User: The target is a PaaI family thioesterase from Microscillaceae: MQDFKKWNLDTFYQWAGLEIVEFRPGYTKILLHVEAHHRGGGGTNAINGGIVAYLFDGLLGACAVSVWDEDTIGQLTVALNIQYLGMLVAEKQVMGEAKVVKKGKSTIFLEGWVYDETGTLCVNCNGIFRLRQKKKQAE

The starting binder is a nanobody: DVQLVESGGGVVQPGGSLRLSCVASGYPVSGLIVGWYRQAPGKEREKVAHINPSLLTKYADSAKGRFTISRDESKNTVYLQMNSLRPEDTAAYYCRAGKVFSEVYYWGQGTLVTVSS

Here is the predicted structure of the unmutated complex.
Amino acid sequence: MQDFKKWNLDTFYQWAGLEIVEFRPGYTKILLHVEAHHRGGGGTNAINGGIVAYLFDGLLGACAVSVWDEDTIGQLTVALNIQYLGMLVAEKQVMGEAKVVKKGKSTIFLEGWVYDETGTLCVNCNGIFRLRQKKKQAE
Amino acid sequence: DVQLVESGGGVVQPGGSLRLSCVASGYPVSGLIVGWYRQAPGKEREKVAHINPSLLTKYADSAKGRFTISRDESKNTVYLQMNSLRPEDTAAYYCRAGKVFSEVYYWGQGTLVTVSS
């Protein structure tokens, strides 16, 4: 079984209550452990749309790393295109998953989906990441 | 820093098998991109295979169908299973590791594989 411990200790994930729970080539699953500050203002239980955007960056970002080649040394988010399809209401946790749609040499295209606790799709995303590669002559 | 120690090399007949081990210390192997490389006498070092943190594998054309790279996180070890060995596989085999989001590579000292009839 994969050891997710090193990945999940990254401050980006810990700060937001995010936990990678599946990490395999071209596919990633994430949980958000819901706290009060994740919810919309004014007493609503719905998860704030900005929190969902943060979640997608972490989720699609991890999914992009899952297909790095031997000389890939970094990546940058180019685009997150998010469609808020329904209210995301959850008491304890939110689940998201992502997959790689296409991997080029320096660009990765991904899709992501976020579900409520009943498994209903509430938000989807298309993402683009640009890879940084190390030159081979420097070996 | 990451330390790598290769083992499992030896002398085998054509058609035989060997399993090479690359034991990593100082960093979890699950956070490394690990590759096997080889260098035959008088030749440049060439890639054989690599495995990334998600277990995605890639192979050089010369290795496809005969070699398998794998990872055992409990032993912090990456293996190269080499089957159907040929005389042209004779080389010193080296393990290379890089941390995710790092430009630094670490090399082992190598293990010798000789395939002769």

Where do they meet?

Model: The site centres on target Val65 to Gln75, including Trp68 and the acidic loop residues Asp69, Glu70 and Asp71. Around it lie the target's N-terminal helix, Phe23 to Pro25, Arg132 and Lys134. All structures and binding effects here are computed rather than measured. Numbering is sequential along each chain, not by an antibody scheme, and "the reference" means the best design so far.

User: Assess whether changing binder Ser54 to Ala, Phe101 to Val and Glu103 to Ser damages binding.

Model: It does; predicted binding suffers greatly, and no reliable complex emerges. In the reference, CDR2 Ser54 hydrogen-bonds to the target's Ser66 backbone. In CDR3, Phe101 rests against target Val65, Trp68, Gly74 and Gln75, while Glu103 forms a salt bridge with target Arg132. Any of the three changes could be responsible.

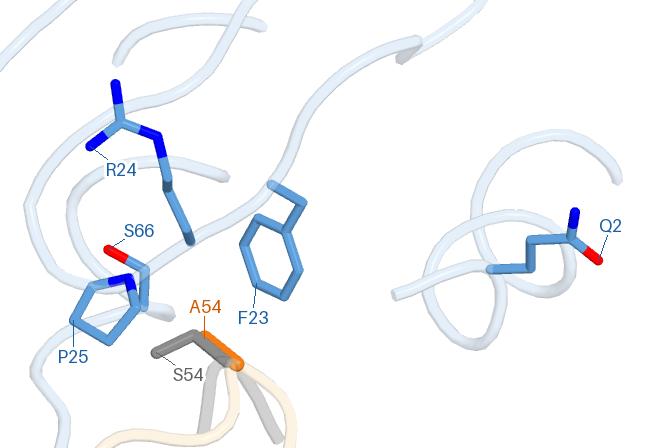
Ser54 to Ala near target Phe23, Pro25 and Ser66, with the old side chain gray, the new one orange and target residues blue. Each close-up shows one of several predicted models, with close polar atoms joined by dashes; the description keeps to bonds found in a majority of the models.

User: Is complex formation favoured or disfavoured by Tyr27 to Phe with Arg96 to Phe?

Model: Strongly disfavoured in the prediction, which finds no convincing pose. CDR1 Tyr27 lies against target Lys6, and CDR3 Arg96 bonds to the target's Glu70 backbone and pairs with its Asp71. Phenylalanine can make neither polar contact, a plausible cause, though not an isolated one.

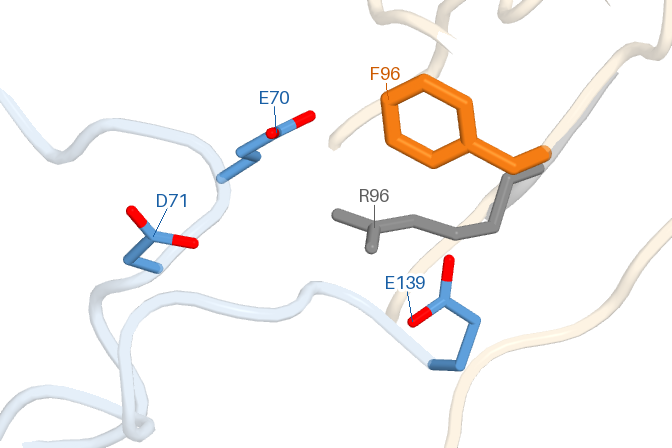
Arg96 to Phe near target Glu70 and Asp71.

User: After Phe101 to Tyr, how well does the nanobody bind?

Model: Less well than before, the prediction suggests. Tyrosine gains a hydrogen bond to target Gln75 and contact with Trp7, but leaves Val65. This partly hydrophobic patch may accommodate a hydroxyl poorly, even one with a bonding partner.

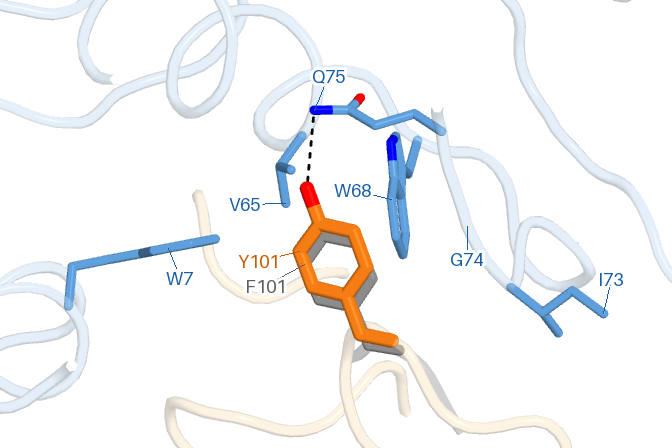
Phe101 to Tyr among target Trp7, Val65, Trp68 and Gln75.

User: Does Pro53 to Val with Arg96 to Pro make the association less stable?

Model: Yes, it is predicted to be far less stable, with no dependable structure. The backbone of CDR2 Pro53 originally bonds to target Gln2. Proline at 96 removes arginine's links to the acidic loop and may distort the binder's backbone, but the two changes cannot be separated.

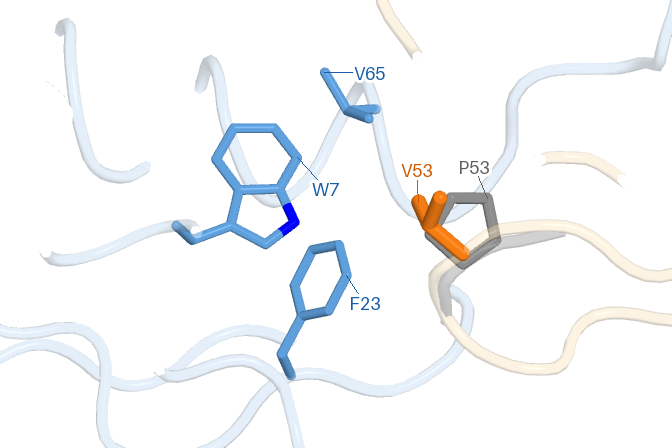
Pro53 to Val near target Trp7, Phe23 and Val65.

User: Imagine a design differing from the reference only by Leu56 to Asn. How does its affinity compare?

Model: Predicted affinity is lower. CDR2 Leu56 covers target Pro25 and Val67, whereas asparagine reaches only Pro25. Although binder His50 gains contact with target Asp69, a polar amide probably suits that nonpolar pair less well.

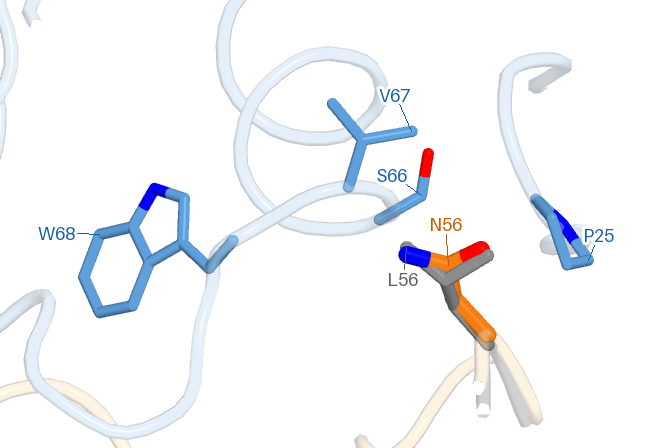
Leu56 to Asn beside target Pro25 and Val67.

User: Good or bad for binding: Leu55 to Tyr with Arg96 to Glu?

Model: Very bad, as modelled, and the pose is uncertain. CDR2 Leu55 only grazes target Gln2 and Pro25. Reversing the charge at 96 could repel target Glu70 and Asp71, though the tyrosine may contribute too.

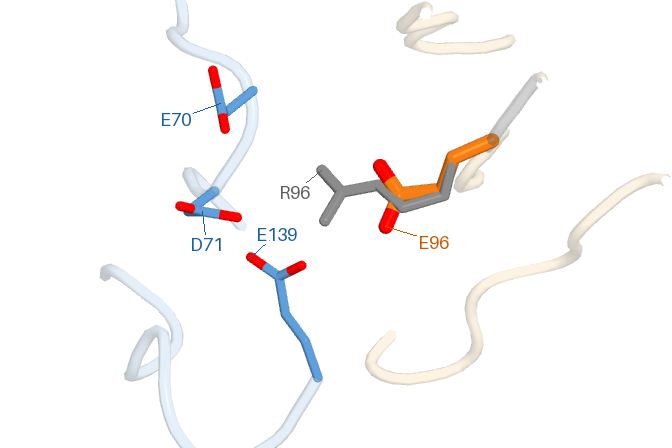
Arg96 to Glu, overlaid on the reference pose near target Glu70 and Asp71.

User: Assess whether Phe101 to Met damages binding.

Model: It does; computed binding suffers severely, leaving no trustworthy pose. Methionine is hydrophobic but flexible, so the patch around target Val65 and Trp68 seems to need the shape of a flat ring.

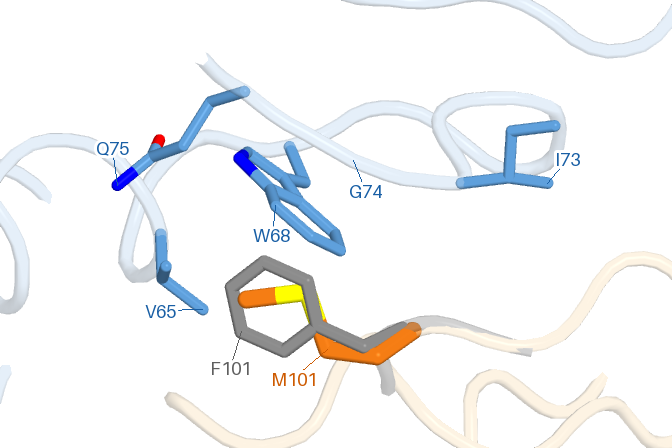
Phe101 to Met among target Val65, Trp68 and Gln75.

User: Is complex formation favoured or disfavoured by Asn52 to Tyr?

Model: Heavily disfavoured, by prediction, with no clear docking arrangement. CDR2 Asn52 hydrogen-bonds to the backbone of target Ser66 and Trp68. A bulky ring probably cannot fit there and reproduce those bonds.

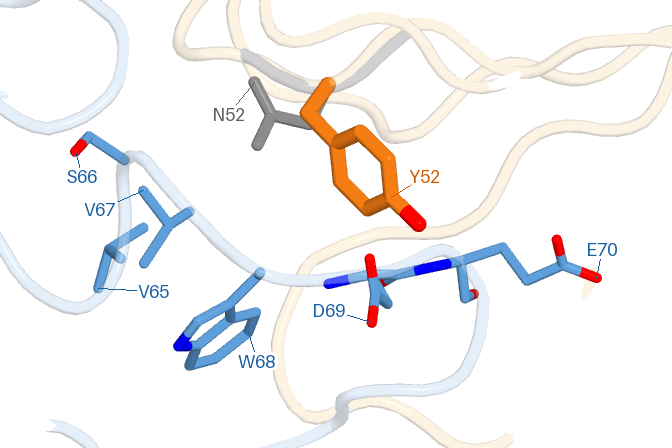
Asn52 to Tyr, overlaid on the reference pose near target Ser66 and Trp68.

User: After Glu103 to Thr, how well does the nanobody bind?

Model: It is expected to bind far less well, and its placement is unresolved. Glu103 leans on target Ile73, pairs with Arg132 and bonds through its backbone to Lys134. Short, neutral threonine cannot keep the salt bridge, which may explain the drop.

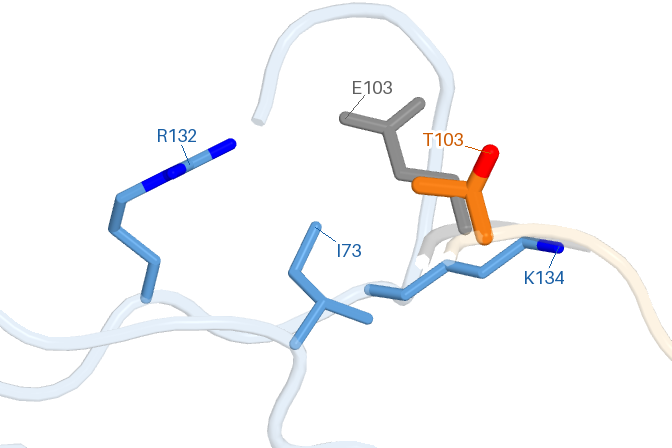
Glu103 to Thr near target Ile73, Arg132 and Lys134.

User: Does Asn52 to Ser with Ser102 to Asp make the association less stable?

Model: Yes, much less stable in the prediction, with no credible pose. Serine may be too short for Asn52's bonds to the target backbone. CDR3 Ser102 only brushes target Ile73, but adding a charge there could also matter.

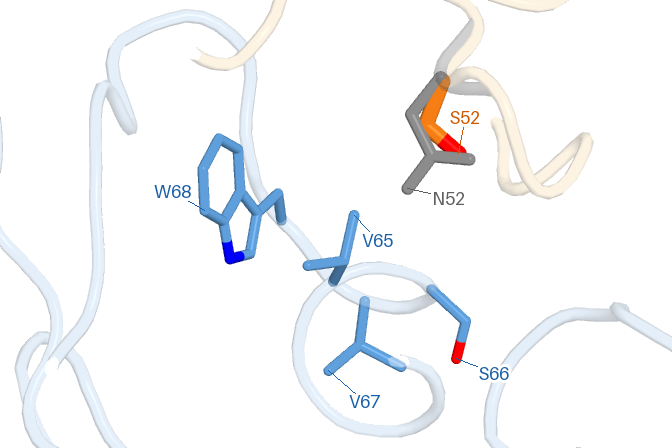
Asn52 to Ser, overlaid on the reference pose near target Ser66 and Trp68.

User: Imagine the reference with Ile33 to Pro and Ser54 to Lys. How does affinity compare?

Model: Predicted affinity is far lower, and the complex is poorly defined. CDR1 Ile33 sits against target Trp68 and Glu70, while Ser54 nestles among target Phe23, Arg24, Pro25 and Ser66. Proline may disturb the binder's strand, and lysine may crowd that niche.

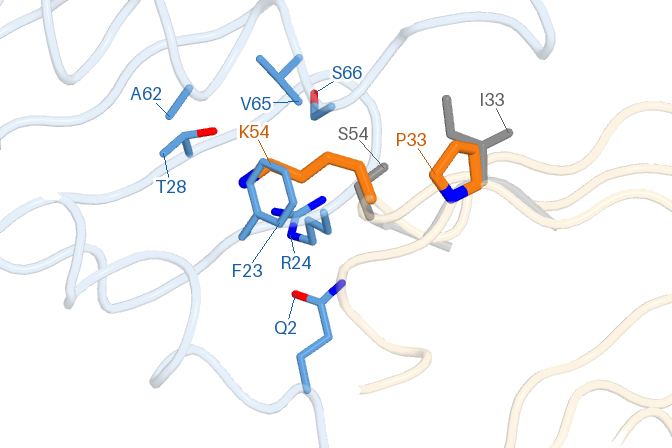
Ser54 to Lys and Ile33 to Pro, overlaid on the reference pose with target Phe23, Arg24 and Ser66.

User: Good or bad for binding: Ser54 to Ala with Tyr105 to Phe?

Model: Good, by prediction, and this design becomes the reference. Ala54 keeps serine's neighbours without its hydrogen bond. CDR3 Phe105 gives up bonds to target Glu70 and Asp71 and lies against Asp71, Ile73 and Lys134. Binder His50 gains contact with target Asp69, while binder Tyr37 loses its bond to target Glu70. Packing may outweigh the lost bonds, but neither change earns the credit alone.

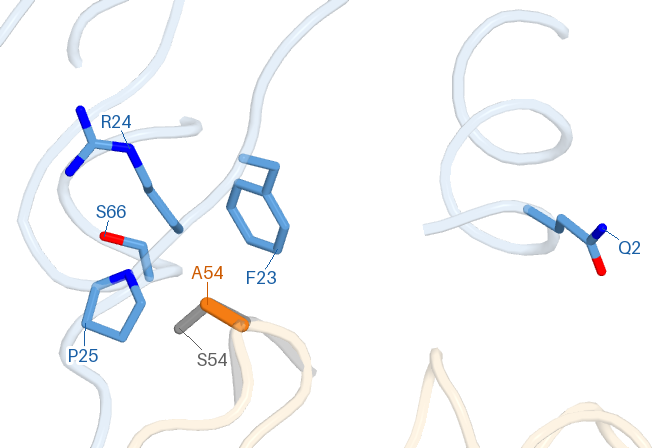
Ser54 to Ala among target Phe23, Arg24, Pro25 and Ser66.

User: Assess whether Ser30 to Gly, Gly98 to His and Val100 to Pro together damage binding.

Model: They don't; predicted binding improves, and all three carry forward. CDR1 Gly30 replaces serine's packing against target Asp3 with a backbone hydrogen bond. In CDR3, His98 bonds to the target's Thr72 backbone, where glycine has no lasting contact. Pro100 keeps target Trp68 but leaves Val65, and binder Glu103 loses its bond to target Lys134. The new bonds or a stiffer loop could explain the gain.

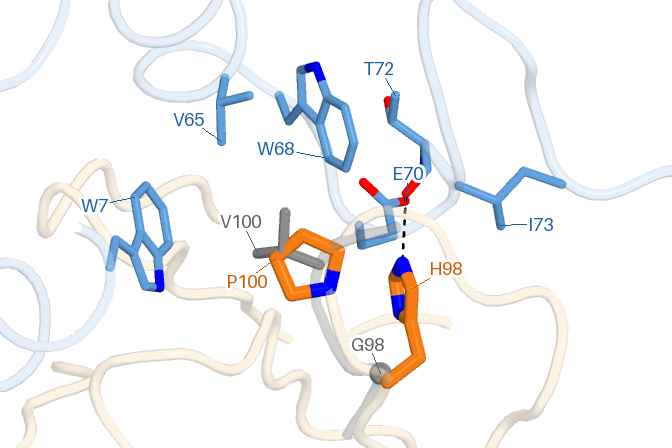
Val100 to Pro and Gly98 to His near target Val65, Trp68 and Thr72.

User: Is complex formation favoured or disfavoured by Gly31 to Leu?

Model: Favoured, as computed, so Leu31 joins the reference. Glycine at this CDR1 position scarcely reaches target Asp3 and Trp7. Leucine settles against both, probably filling unused space beside the helix.

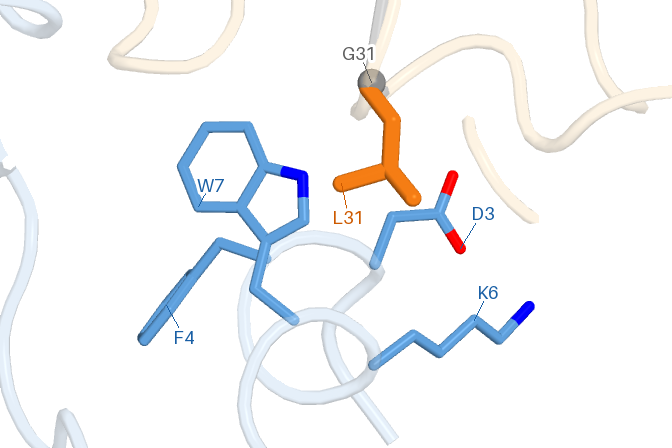
Gly31 to Leu beside target Asp3 and Trp7.

User: After Asn52 to Lys, how well does the nanobody bind?

Model: Far less well, according to the prediction, which settles on no pose. Long, charged lysine probably cannot match the compact amide's bonds to the backbone of target Ser66 and Trp68.

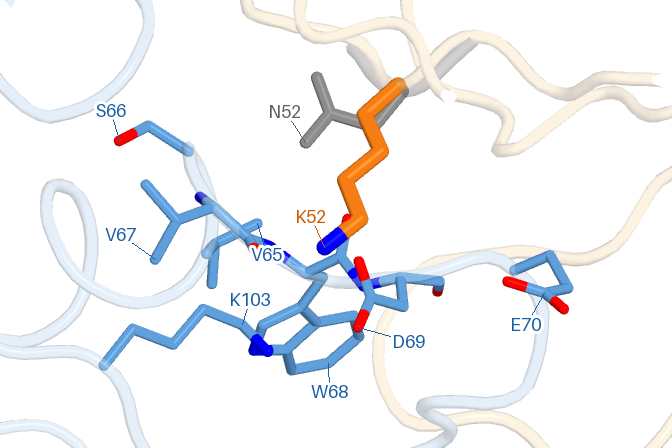
Asn52 to Lys, overlaid on the reference pose near target Ser66 and Trp68.

User: Does Ala54 to Asp make the association less stable?

Model: Yes, modelled stability falls sharply, and no reliable pose remains. Alanine fits against target Phe23, Arg24, Pro25 and Ser66. Despite the nearby arginine, a larger, charged group is probably costly to bury there.

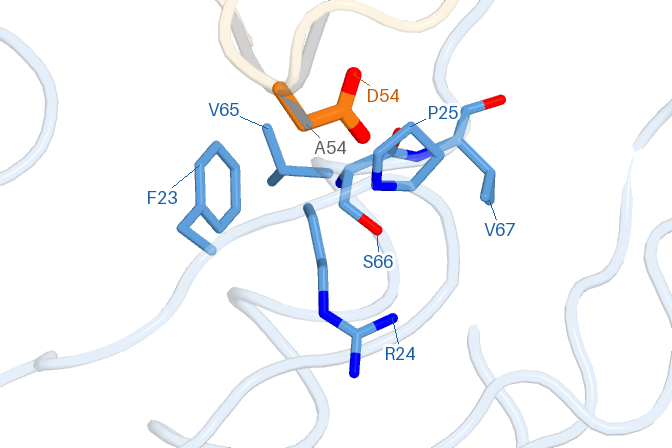
Ala54 to Asp, overlaid on the reference pose near target Phe23, Arg24 and Pro25.

User: Imagine the reference with His50 to Asn, Phe101 to Arg and Glu103 to Tyr. How does affinity compare?

Model: Computed affinity is lower. CDR2 Asn50 loses histidine's bond to target Glu70 and contact with Asp69. Arg101 keeps a backbone bond to target Ile73 but none of the ring's packing. Tyr103 trades the salt bridge with target Arg132 for packing and a hydrogen bond. A new salt bridge from binder Lys47 to target Asp71 apparently fails to compensate.

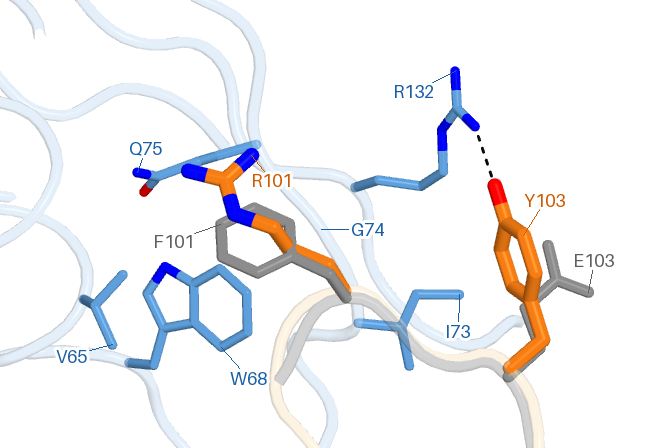
Phe101 to Arg and Glu103 to Tyr near target Trp68, Ile73 and Arg132.

User: Good or bad for binding: Leu56 to Ile with Pro100 to Val?

Model: Bad, in the prediction. Ile56 still meets target Pro25 and Val67, and Val100 adds target Trp7 and Val65, so lost packing does not explain it. Binder Phe101 loses its backbone bond to target Ile73, perhaps through a shift in CDR3, but either change could be responsible.

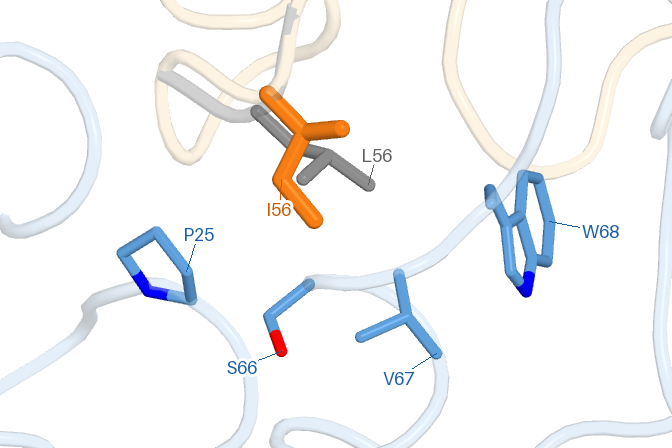
Leu56 to Ile beside target Pro25 and Val67.

User: Which design is best overall?

Model: The one carrying Ser30 to Gly, Gly31 to Leu, Ser54 to Ala, Gly98 to His, Val100 to Pro and Tyr105 to Phe. Its predicted binding is far better than the starting design's, and its interface is confidently modelled.

Its sequence is: DVQLVESGGGVVQPGGSLRLSCVASGYPVGLLIVGWYRQAPGKEREKVAHINPALLTKYADSAKGRFTISRDESKNTVYLQMNSLRPEDTAAYYCRAHKPFSEVFYWGQGTLVTVSS

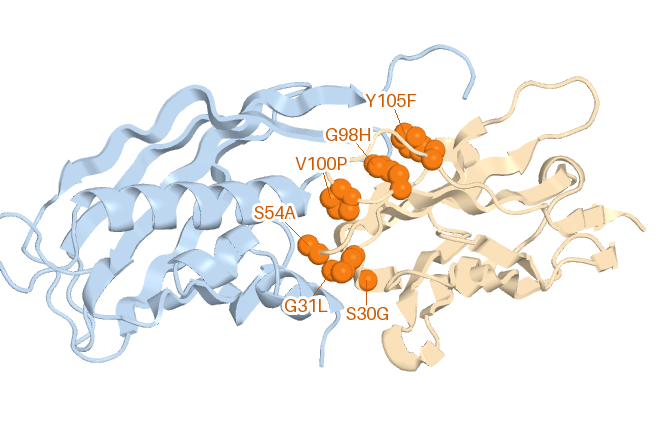
The final complex, with the target pale blue, the binder pale orange and side chains that differ from the start as orange spheres.

User: What does this target want from a binder?

Model: The predictions favour a plain aromatic ring at binder position 101 beside target Trp68, asparagine at 52 to bond with the target backbone, and glutamate at 103 facing target Arg132. They also favour leucine at 31 against target Trp7, leucine at 56 over target Pro25 and Val67, and a small, uncharged residue at 54.

Binder Lys47, His50 and Arg96 complement the target's acidic loop, although Lys47 is never varied and the other two change only alongside other positions. Likewise, binder Gly30, His98, Pro100 and Phe105 are supported only in combination.

The predictions argue against bulk or charge at 52 and 54, a polar amide at 56, and replacing Arg96 or Phe101, even when the substitute offers an extra hydrogen bond.